The binder covers a patch of strands and adjoining loops on an MRH domain-containing protein from Bdelloidea, where hydrophobic side chains lie among charged ones. It is a 66-residue minibinder that meets this surface with a helix, strands and loops. All structures here are computed rather than measured, so every effect on binding is a prediction.

Target sequence: MMLTIALLLLCLQTHLTEHASINGANTLTKLDCTYQDARFGSIDLSTVGLKGGTPAFRHVLKDAYFYSYNPCYPFSEESSCTNVAICQISKNGSAYYVLGVNSIVSWSITFDGKVTLVYSVVDRQTIVNLSCSTEVDQLVINGEYELRHYNLTLYSKCACWNGC

Starting binder: MKLLKTIDNVSLKELAKFVDDKDVSGSPASKSGILYLHPKNDPDILYVAIYNEKTKKYKIEELELN

Modelled complex:
Amino acid sequence: MMLTIALLLLCLQTHLTEHASINGANTLTKLDCTYQDARFGSIDLSTVGLKGGTPAFRHVLKDAYFYSYNPCYPFSEESSCTNVAICQISKNGSAYYVLGVNSIVSWSITFDGKVTLVYSVVDRQTIVNLSCSTEVDQLVINGEYELRHYNLTLYSKCACWNGC
Amino acid sequence: MKLLKTIDNVSLKELAKFVDDKDVSGSPASKSGILYLHPKNDPDILYVAIYNEKTKKYKIEELELN
């Protein structure tokens, strides 16, 4: 199976994702960053995410929770959110939940070019809708639409095909 | 817009209480740690919460929309 065994697993994945070894490979930490499509062109979120461990969007309020998100580059918050893409924080600040990591994501593109990132961790799934916008970068938390399933929307010019 | 007041050194826990007390709905966040907080019962008021990475605290500005 593995001979660099992680590479064999990645060869079995869709051809739409970057090559990477399983677990710990640096190339896996940016799987939520760029996408190439023969019909529509490219998506590149590298200027949306912030380097250096700071999330681009911090403590975005929705219902009983705050949400932090950083595409491309991991960030850490207290407690269990270490090197993550998405962290959910209880309003009283007592609990932190990982909603996604930069290396475990699927790109979903519809027939008409709508783009969704699907982050999956052991017990949670988060979708991030990419919405093309010429305004400043914004994040909307649509909420927890069913138990442990979350919906976010990222507005950015970098969410436009060929926008960045 | 007119700046009415500023509250400094607001922890996340204090921010959570603030948003509950003001009955703030969820709202879009812009990049760079700035939160736009719209109190449901006061449409002429906007709170802007600005995160300080060094202190890990917020500054909250109360703005009057004209």

Each variant is made from, and compared with, the parent sequence, meaning the best design so far. Mutated residues always belong to the binder.

## Variant 1

Leu15 to Phe and Ser30 to Thr alter residues that graze target Phe66 and the region around target Phe57 and Asp137, respectively. The modelled interface deteriorates, and both mutations are dropped. Phe15 rests against Phe66 and Thr30 stays peripheral, while binder Leu35 loses target His59. Neither mutation can be blamed alone.

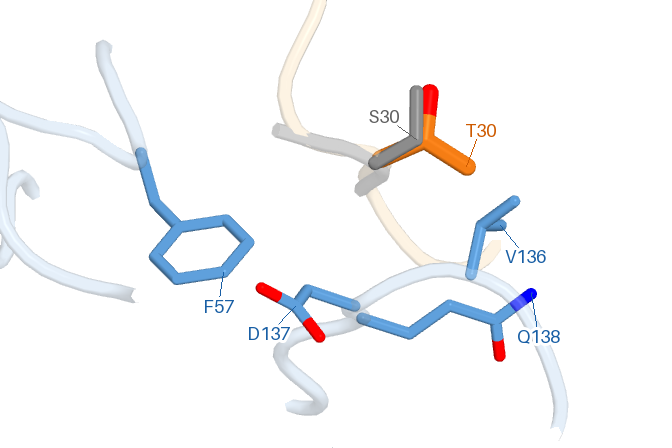
Ser30 to Thr near target Phe57 and Asp137, with the old side chain gray, the new one orange and target residues blue. In every panel, a dashed line is a polar contact in that particular model; some don't hold up in repeat predictions, and the text doesn't count them.

## Variant 2

Tyr58 to Phe removes the hydroxyl from a strand residue that lies against target His59 and hydrogen-bonds to it. This is predicted to destabilize the complex, so Tyr58 stays. The variant cannot be placed reliably, which suggests that the hydrogen bond helps position the binder.

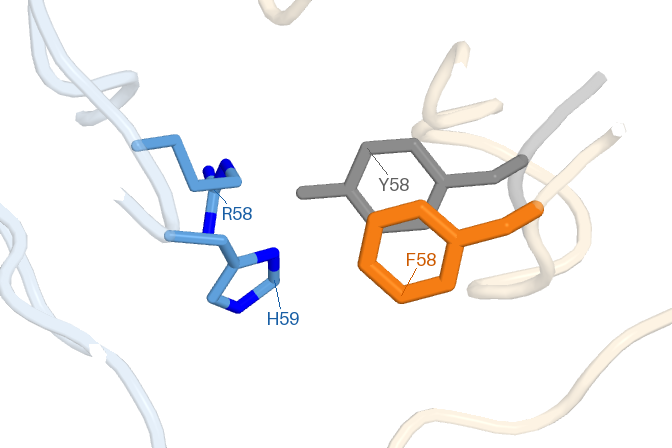
Tyr58 to Phe beside target Arg58 and His59.

## Variant 3

Leu15 to Arg and Ala16 to Leu change the helix, where Leu15 brushes target Phe66 and Ala16 sits against target Phe66 and Lys91. The pair is computed to be strongly unfavorable and is discarded. No dependable binding geometry emerges; crowding at position 16 or charge beside the aromatic ring could be responsible.

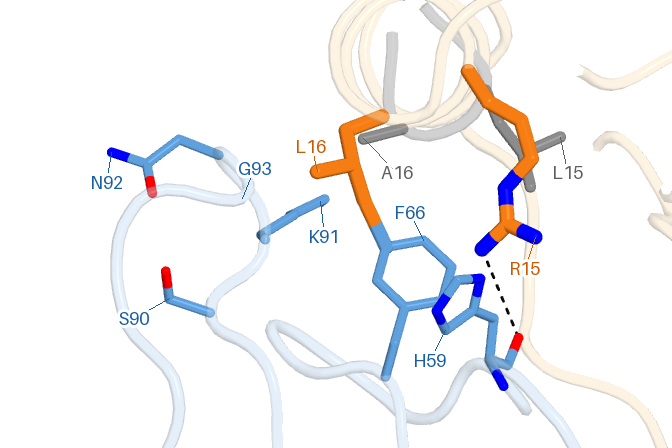
Ala16 to Leu and Leu15 to Arg near target Phe66 and Lys91.

## Variant 4

Asp8 to Tyr changes a loop residue with no lasting target contact, and Leu35 to Gln a strand residue touching target His59. The modelled interface is about as good as before, and the parent sequence stands. Tyr8 remains uninvolved, while Gln35 hydrogen-bonds to the His59 backbone, perhaps offsetting the lost packing.

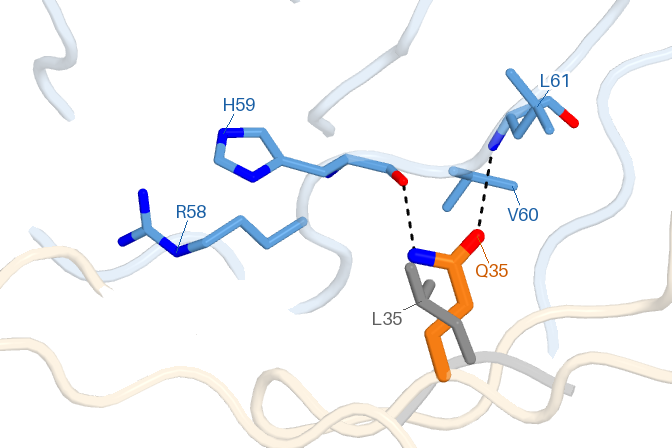
Leu35 to Gln beside target His59 and Val60.

## Variant 5

Val19 to Met lengthens a helix side chain resting on target Leu61. The mutation is predicted to stabilize the complex and joins the parent sequence. Met19 keeps that contact, and binder Tyr51 now meets target His59. Flexible methionine probably fits this hydrophobic spot better than branched valine.

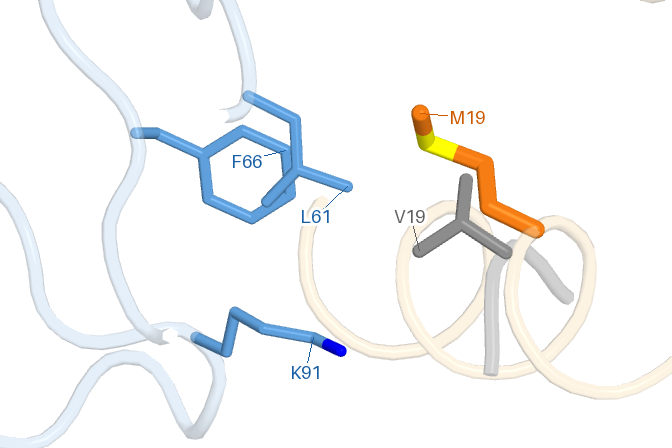
Val19 to Met near target Leu61, Phe66 and Lys91.

## Variant 6

Ser30 to Tyr comes with Ser32 to Gly. Ser30 skims target Ala56, Phe57, Asp137 and Gln138, while Ser32 shares a backbone hydrogen bond with Ala56. The modelled interface improves, and both are kept. Tyr30 lies against target Val136 and Gln138, Gly32 retains the backbone bond, and binder Met19 reaches target Phe66. Added packing or a more flexible loop could explain the gain.

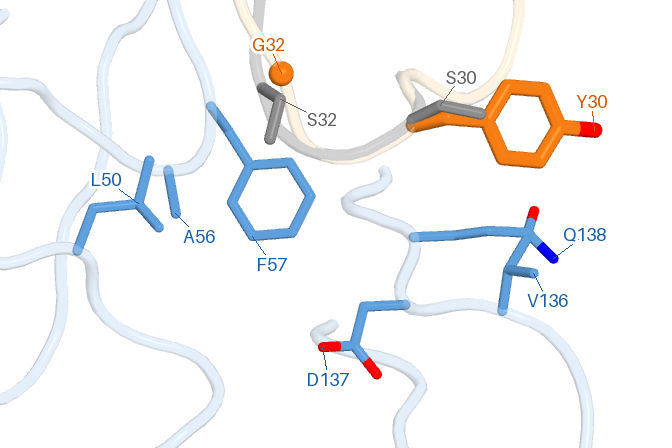
Ser30 to Tyr and Ser32 to Gly near target Ala56, Val136 and Gln138.

## Variant 7

Tyr51 to Leu replaces a strand residue that contacts target Arg58 and His59. The swap is computed to be unfavorable, so tyrosine remains. Leu51 touches only Arg58, and probably covers its flat charged group less well than an aromatic ring does.

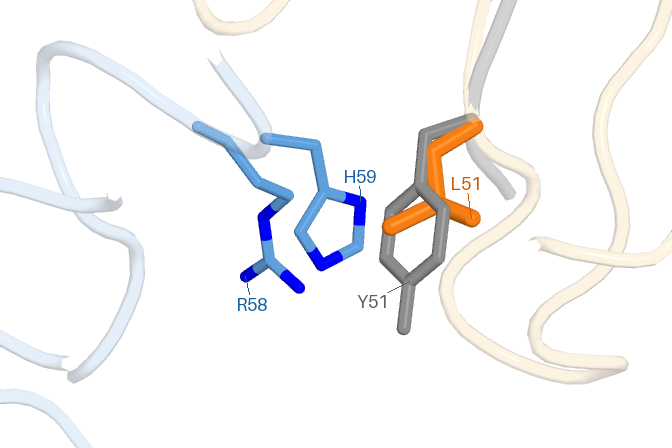
Tyr51 to Leu beside target Arg58 and His59.

## Variant 8

Leu12 to Thr alters a helix residue nestled against target His59, Phe66 and Ile89. Glu53 to Tyr alters a loop residue that touches target Thr54 and forms a salt bridge with target Arg58. Together they are predicted to destabilize the complex, and neither is retained. Thr12 trades its packing for a hydrogen bond to Arg58, while Tyr53 meets target Leu50, Thr54 and the Pro55 backbone. Losing leucine's hydrophobic contacts may outweigh these additions.

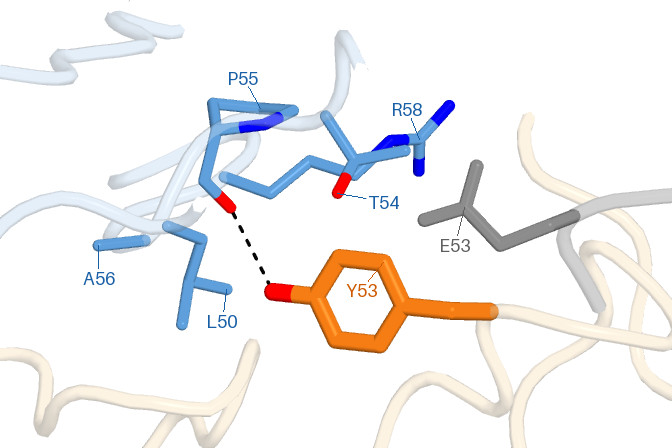
Glu53 to Tyr near target Leu50, Thr54, Pro55 and Arg58.

## Variant 9

Met19 to Lys and Gly32 to Glu put charges where methionine contacts target Leu61 and Phe66 and glycine bonds to the backbone of target Ala56. The modelled interface deteriorates sharply, and the parent sequence stays. With no trustworthy placement the cause is uncertain, though burying either charge against nonpolar residues would likely be costly.

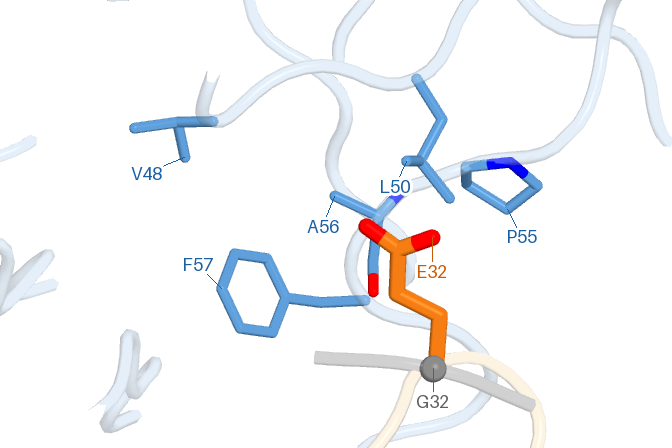
Gly32 to Glu, overlaid on the earlier design's pose, near target Val48, Leu50 and Ala56.

## Variant 10

Tyr30 to Asp removes the ring lying against target Val136 and Gln138, and Glu53 to Lys reverses the charge paired with target Arg58. The combination is computed to be unfavorable and is set aside. Asp30 makes only glancing contacts, Lys53 hydrogen-bonds to target Thr54, and binder Ala29 loses its backbone bond to target Leu139. Repulsion from target Asp137 and Arg58, respectively, may contribute.

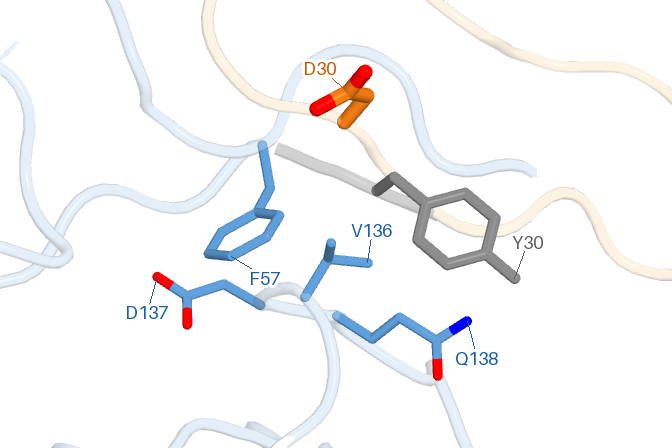
Tyr30 to Asp near target Val136, Asp137 and Gln138.

## Variant 11

Gly26 to Ser, in a loop, and Glu61 to Ile, in a strand, change residues without persistent target contacts. The pair is predicted to stabilize the complex and is carried forward. Ser26 only grazes target Leu61 and binder Ile61 stays out of the interface, so the contacts do not explain the gain.

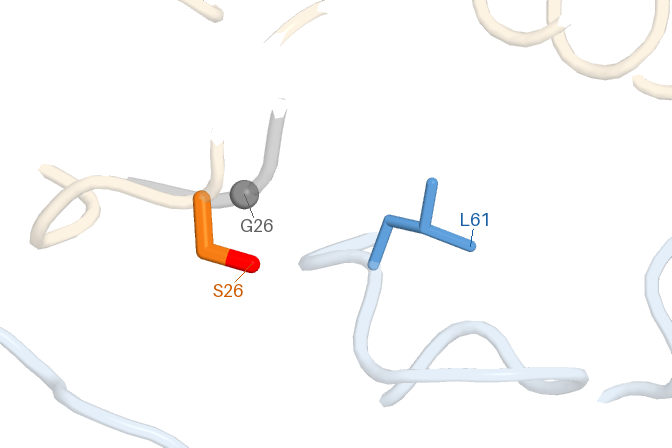
Gly26 to Ser beside target Leu61.

## Variant 12

Asp20 to Leu removes the helix's salt bridge to target Lys91, and Tyr51 to Gln removes the ring against target Arg58 and His59. Computed to be highly unfavorable, the variant is abandoned. Its bound arrangement is uncertain, and either loss could matter.

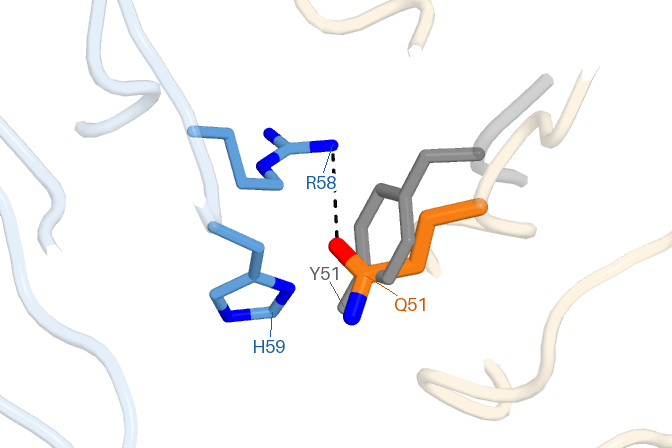
Tyr51 to Gln beside target Arg58 and His59.

## Variant 13

Pro28 to Ser and Tyr30 to Gln change one strand, where proline contacts target Gln138 and Val140, and tyrosine contacts target Val136 and Gln138. The modelled interface improves, and both enter the parent sequence. Ser28 makes only light contacts and Gln30 keeps Val136, but binder Ser25 and Ser27 gain backbone hydrogen bonds to target Asp63 and Leu61, respectively. Removing proline's constraint may let the backbones pair, although its effect is not isolated.

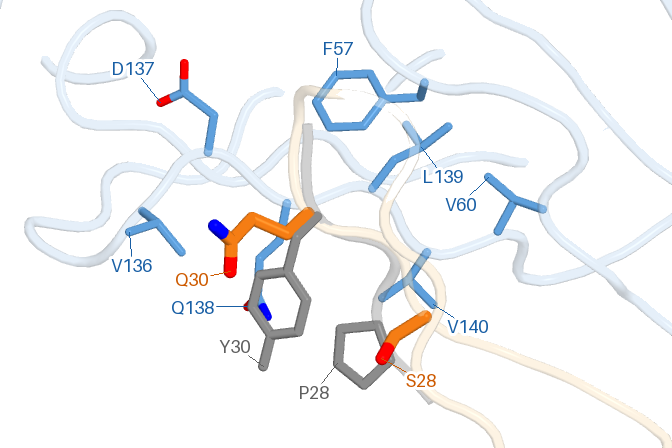
Tyr30 to Gln and Pro28 to Ser near target Val136, Gln138 and Val140.

## Variant 14

Glu53 to Arg replaces the acid that touches target Thr54 and pairs with target Arg58. It is predicted to destabilize the complex severely and is rejected. Arg53 hydrogen-bonds to Thr54, but the salt bridge disappears, as does binder Ser25's bond to target Asp63. Repulsion between the arginines is a likely cause.

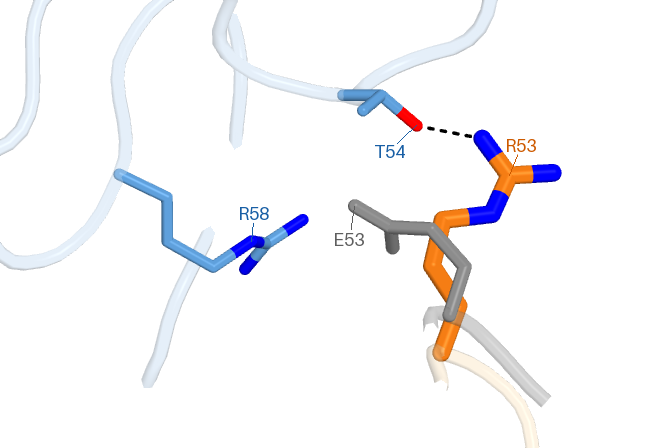
Glu53 to Arg beside target Thr54 and Arg58.

## Variant 15

Val24 to Met changes a loop residue that skims target Leu61 and Lys91, and Tyr36 to Asn a strand residue that brushes target Gln138. The modelled interface deteriorates greatly, so neither is kept. The new residues hold no steady contacts. Such small losses hardly explain the result, which might reflect disturbed packing within the binder.

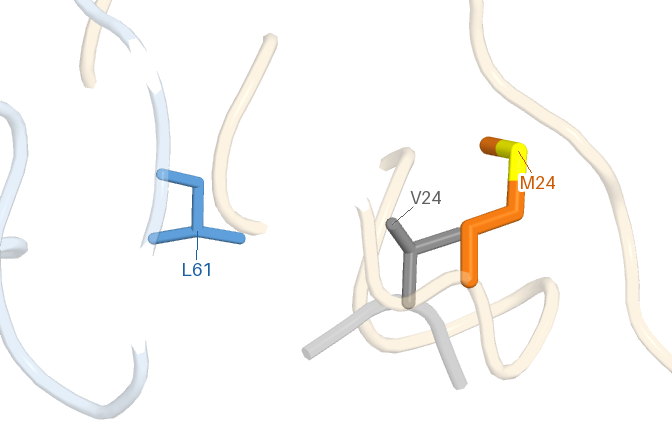
Val24 to Met near target Leu61.

## Variant 16

Ser28 to Trp and Leu35 to Trp enlarge two strand residues. Serine lightly touches target Val60, Leu139 and Val140, while leucine rests on target His59 and Val60. The result is computed to be very unfavorable, leaving the parent sequence in place. Trp28 meets target Gln138 and Trp35 spans target His59 to Leu61, but binder Ser25 and Ser27 lose their backbone bonds. The bulky rings probably hold the backbones apart.

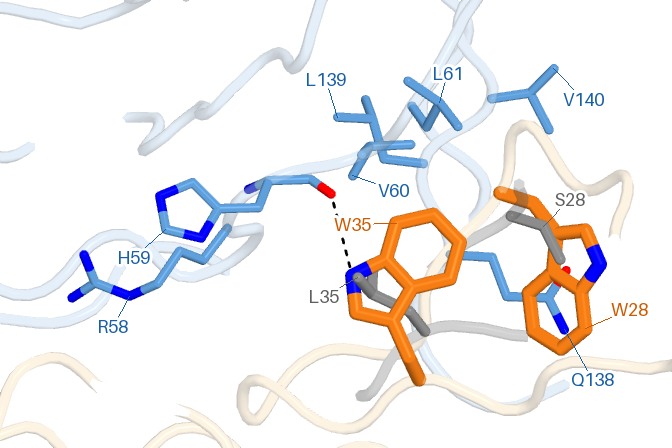
Leu35 to Trp and Ser28 to Trp near target His59, Leu61 and Gln138.

## Variant 17

Ala16 to Trp adds bulk against target Phe66 and Lys91, while Tyr51 to Asp replaces the ring on target Arg58. These mutations are predicted to destabilize the complex greatly and are dropped. Trp16 additionally reaches target Asn92 and Gly93, and Asp51 takes over the Arg58 salt bridge from binder Glu53. However, binder Leu12 and Tyr58 lose packing against target Phe66 and His59, respectively, suggesting that the binder is pushed out of position.

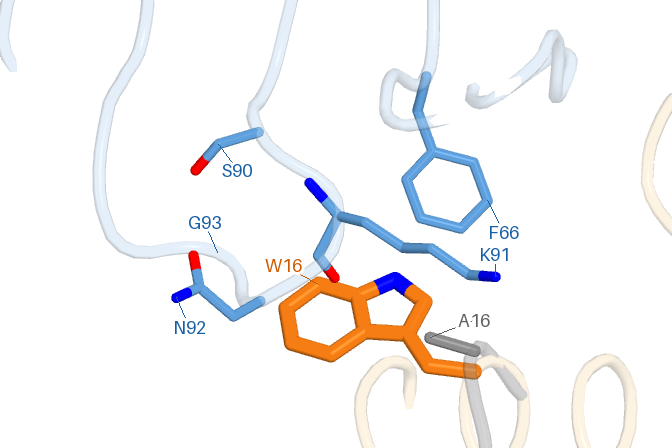
Ala16 to Trp near target Phe66, Lys91, Asn92 and Gly93.

## Variant 18

Glu53 to Asn neutralizes the residue touching target Thr54 and paired with target Arg58. The mutation is computed to be roughly neutral, and Glu53 stays. Asn53 only brushes both partners, which suggests that the salt bridge is dispensable and that avoiding positive charge matters more.

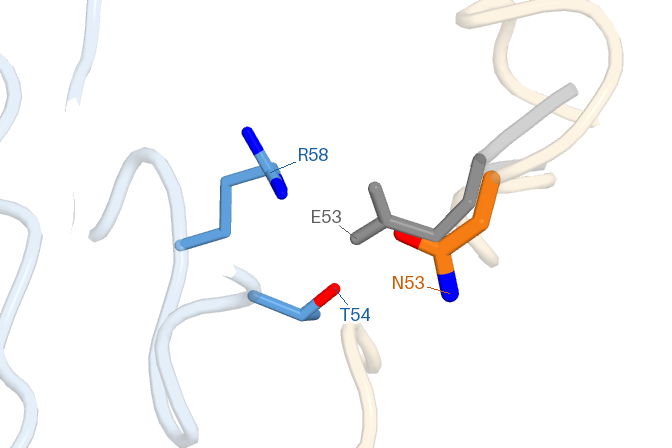
Glu53 to Asn beside target Thr54 and Arg58.

## What the target wants

The best design is variant 13: MKLLKTIDNVSLKELAKFMDDKDVSSSSAQKGGILYLHPKNDPDILYVAIYNEKTKKYKIIELELN

It carries Val19 to Met, Gly26 to Ser, Pro28 to Ser, Ser30 to Gln, Ser32 to Gly and Glu61 to Ile. Its modelled interface improves greatly on the start and is predicted with confidence.

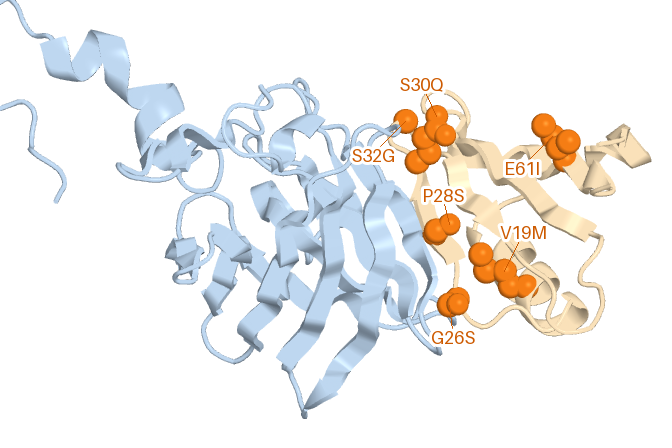
The final complex, with the target pale blue, the binder pale orange and side chains that differ from the start as orange spheres.

The predictions favor a nonpolar helix face against target Leu61 and Phe66, with binder Leu12, a small Ala16 and a flexible Met19, flanked by Asp20 pairing with target Lys91. Around target Arg58 and His59 they favor tyrosines at binder positions 51 and 58, the latter with its hydroxyl intact. Position 53 accepts glutamate or asparagine, but positive charge there is disfavored.

They also favor backbone hydrogen bonds from binder residues 25, 27, 29, 31 and 32 to target Asp63, Leu61, Leu139, Asp137 and Ala56, respectively. This stretch appears to suit small residues at 28 and 32, and an uncharged side chain at 30 long enough to reach target Val136. Binder Lys31, never mutated, lies against hydrophobic residues and forms a salt bridge with target Asp137.

Judging from paired mutations, the predictions argue against bulk at binder positions 16, 28 and 35, charge at 19, 30 and 32, and replacing Val24 and Tyr36 together. Extra side-chain contacts seem to offer little when they displace backbone pairing or established packing.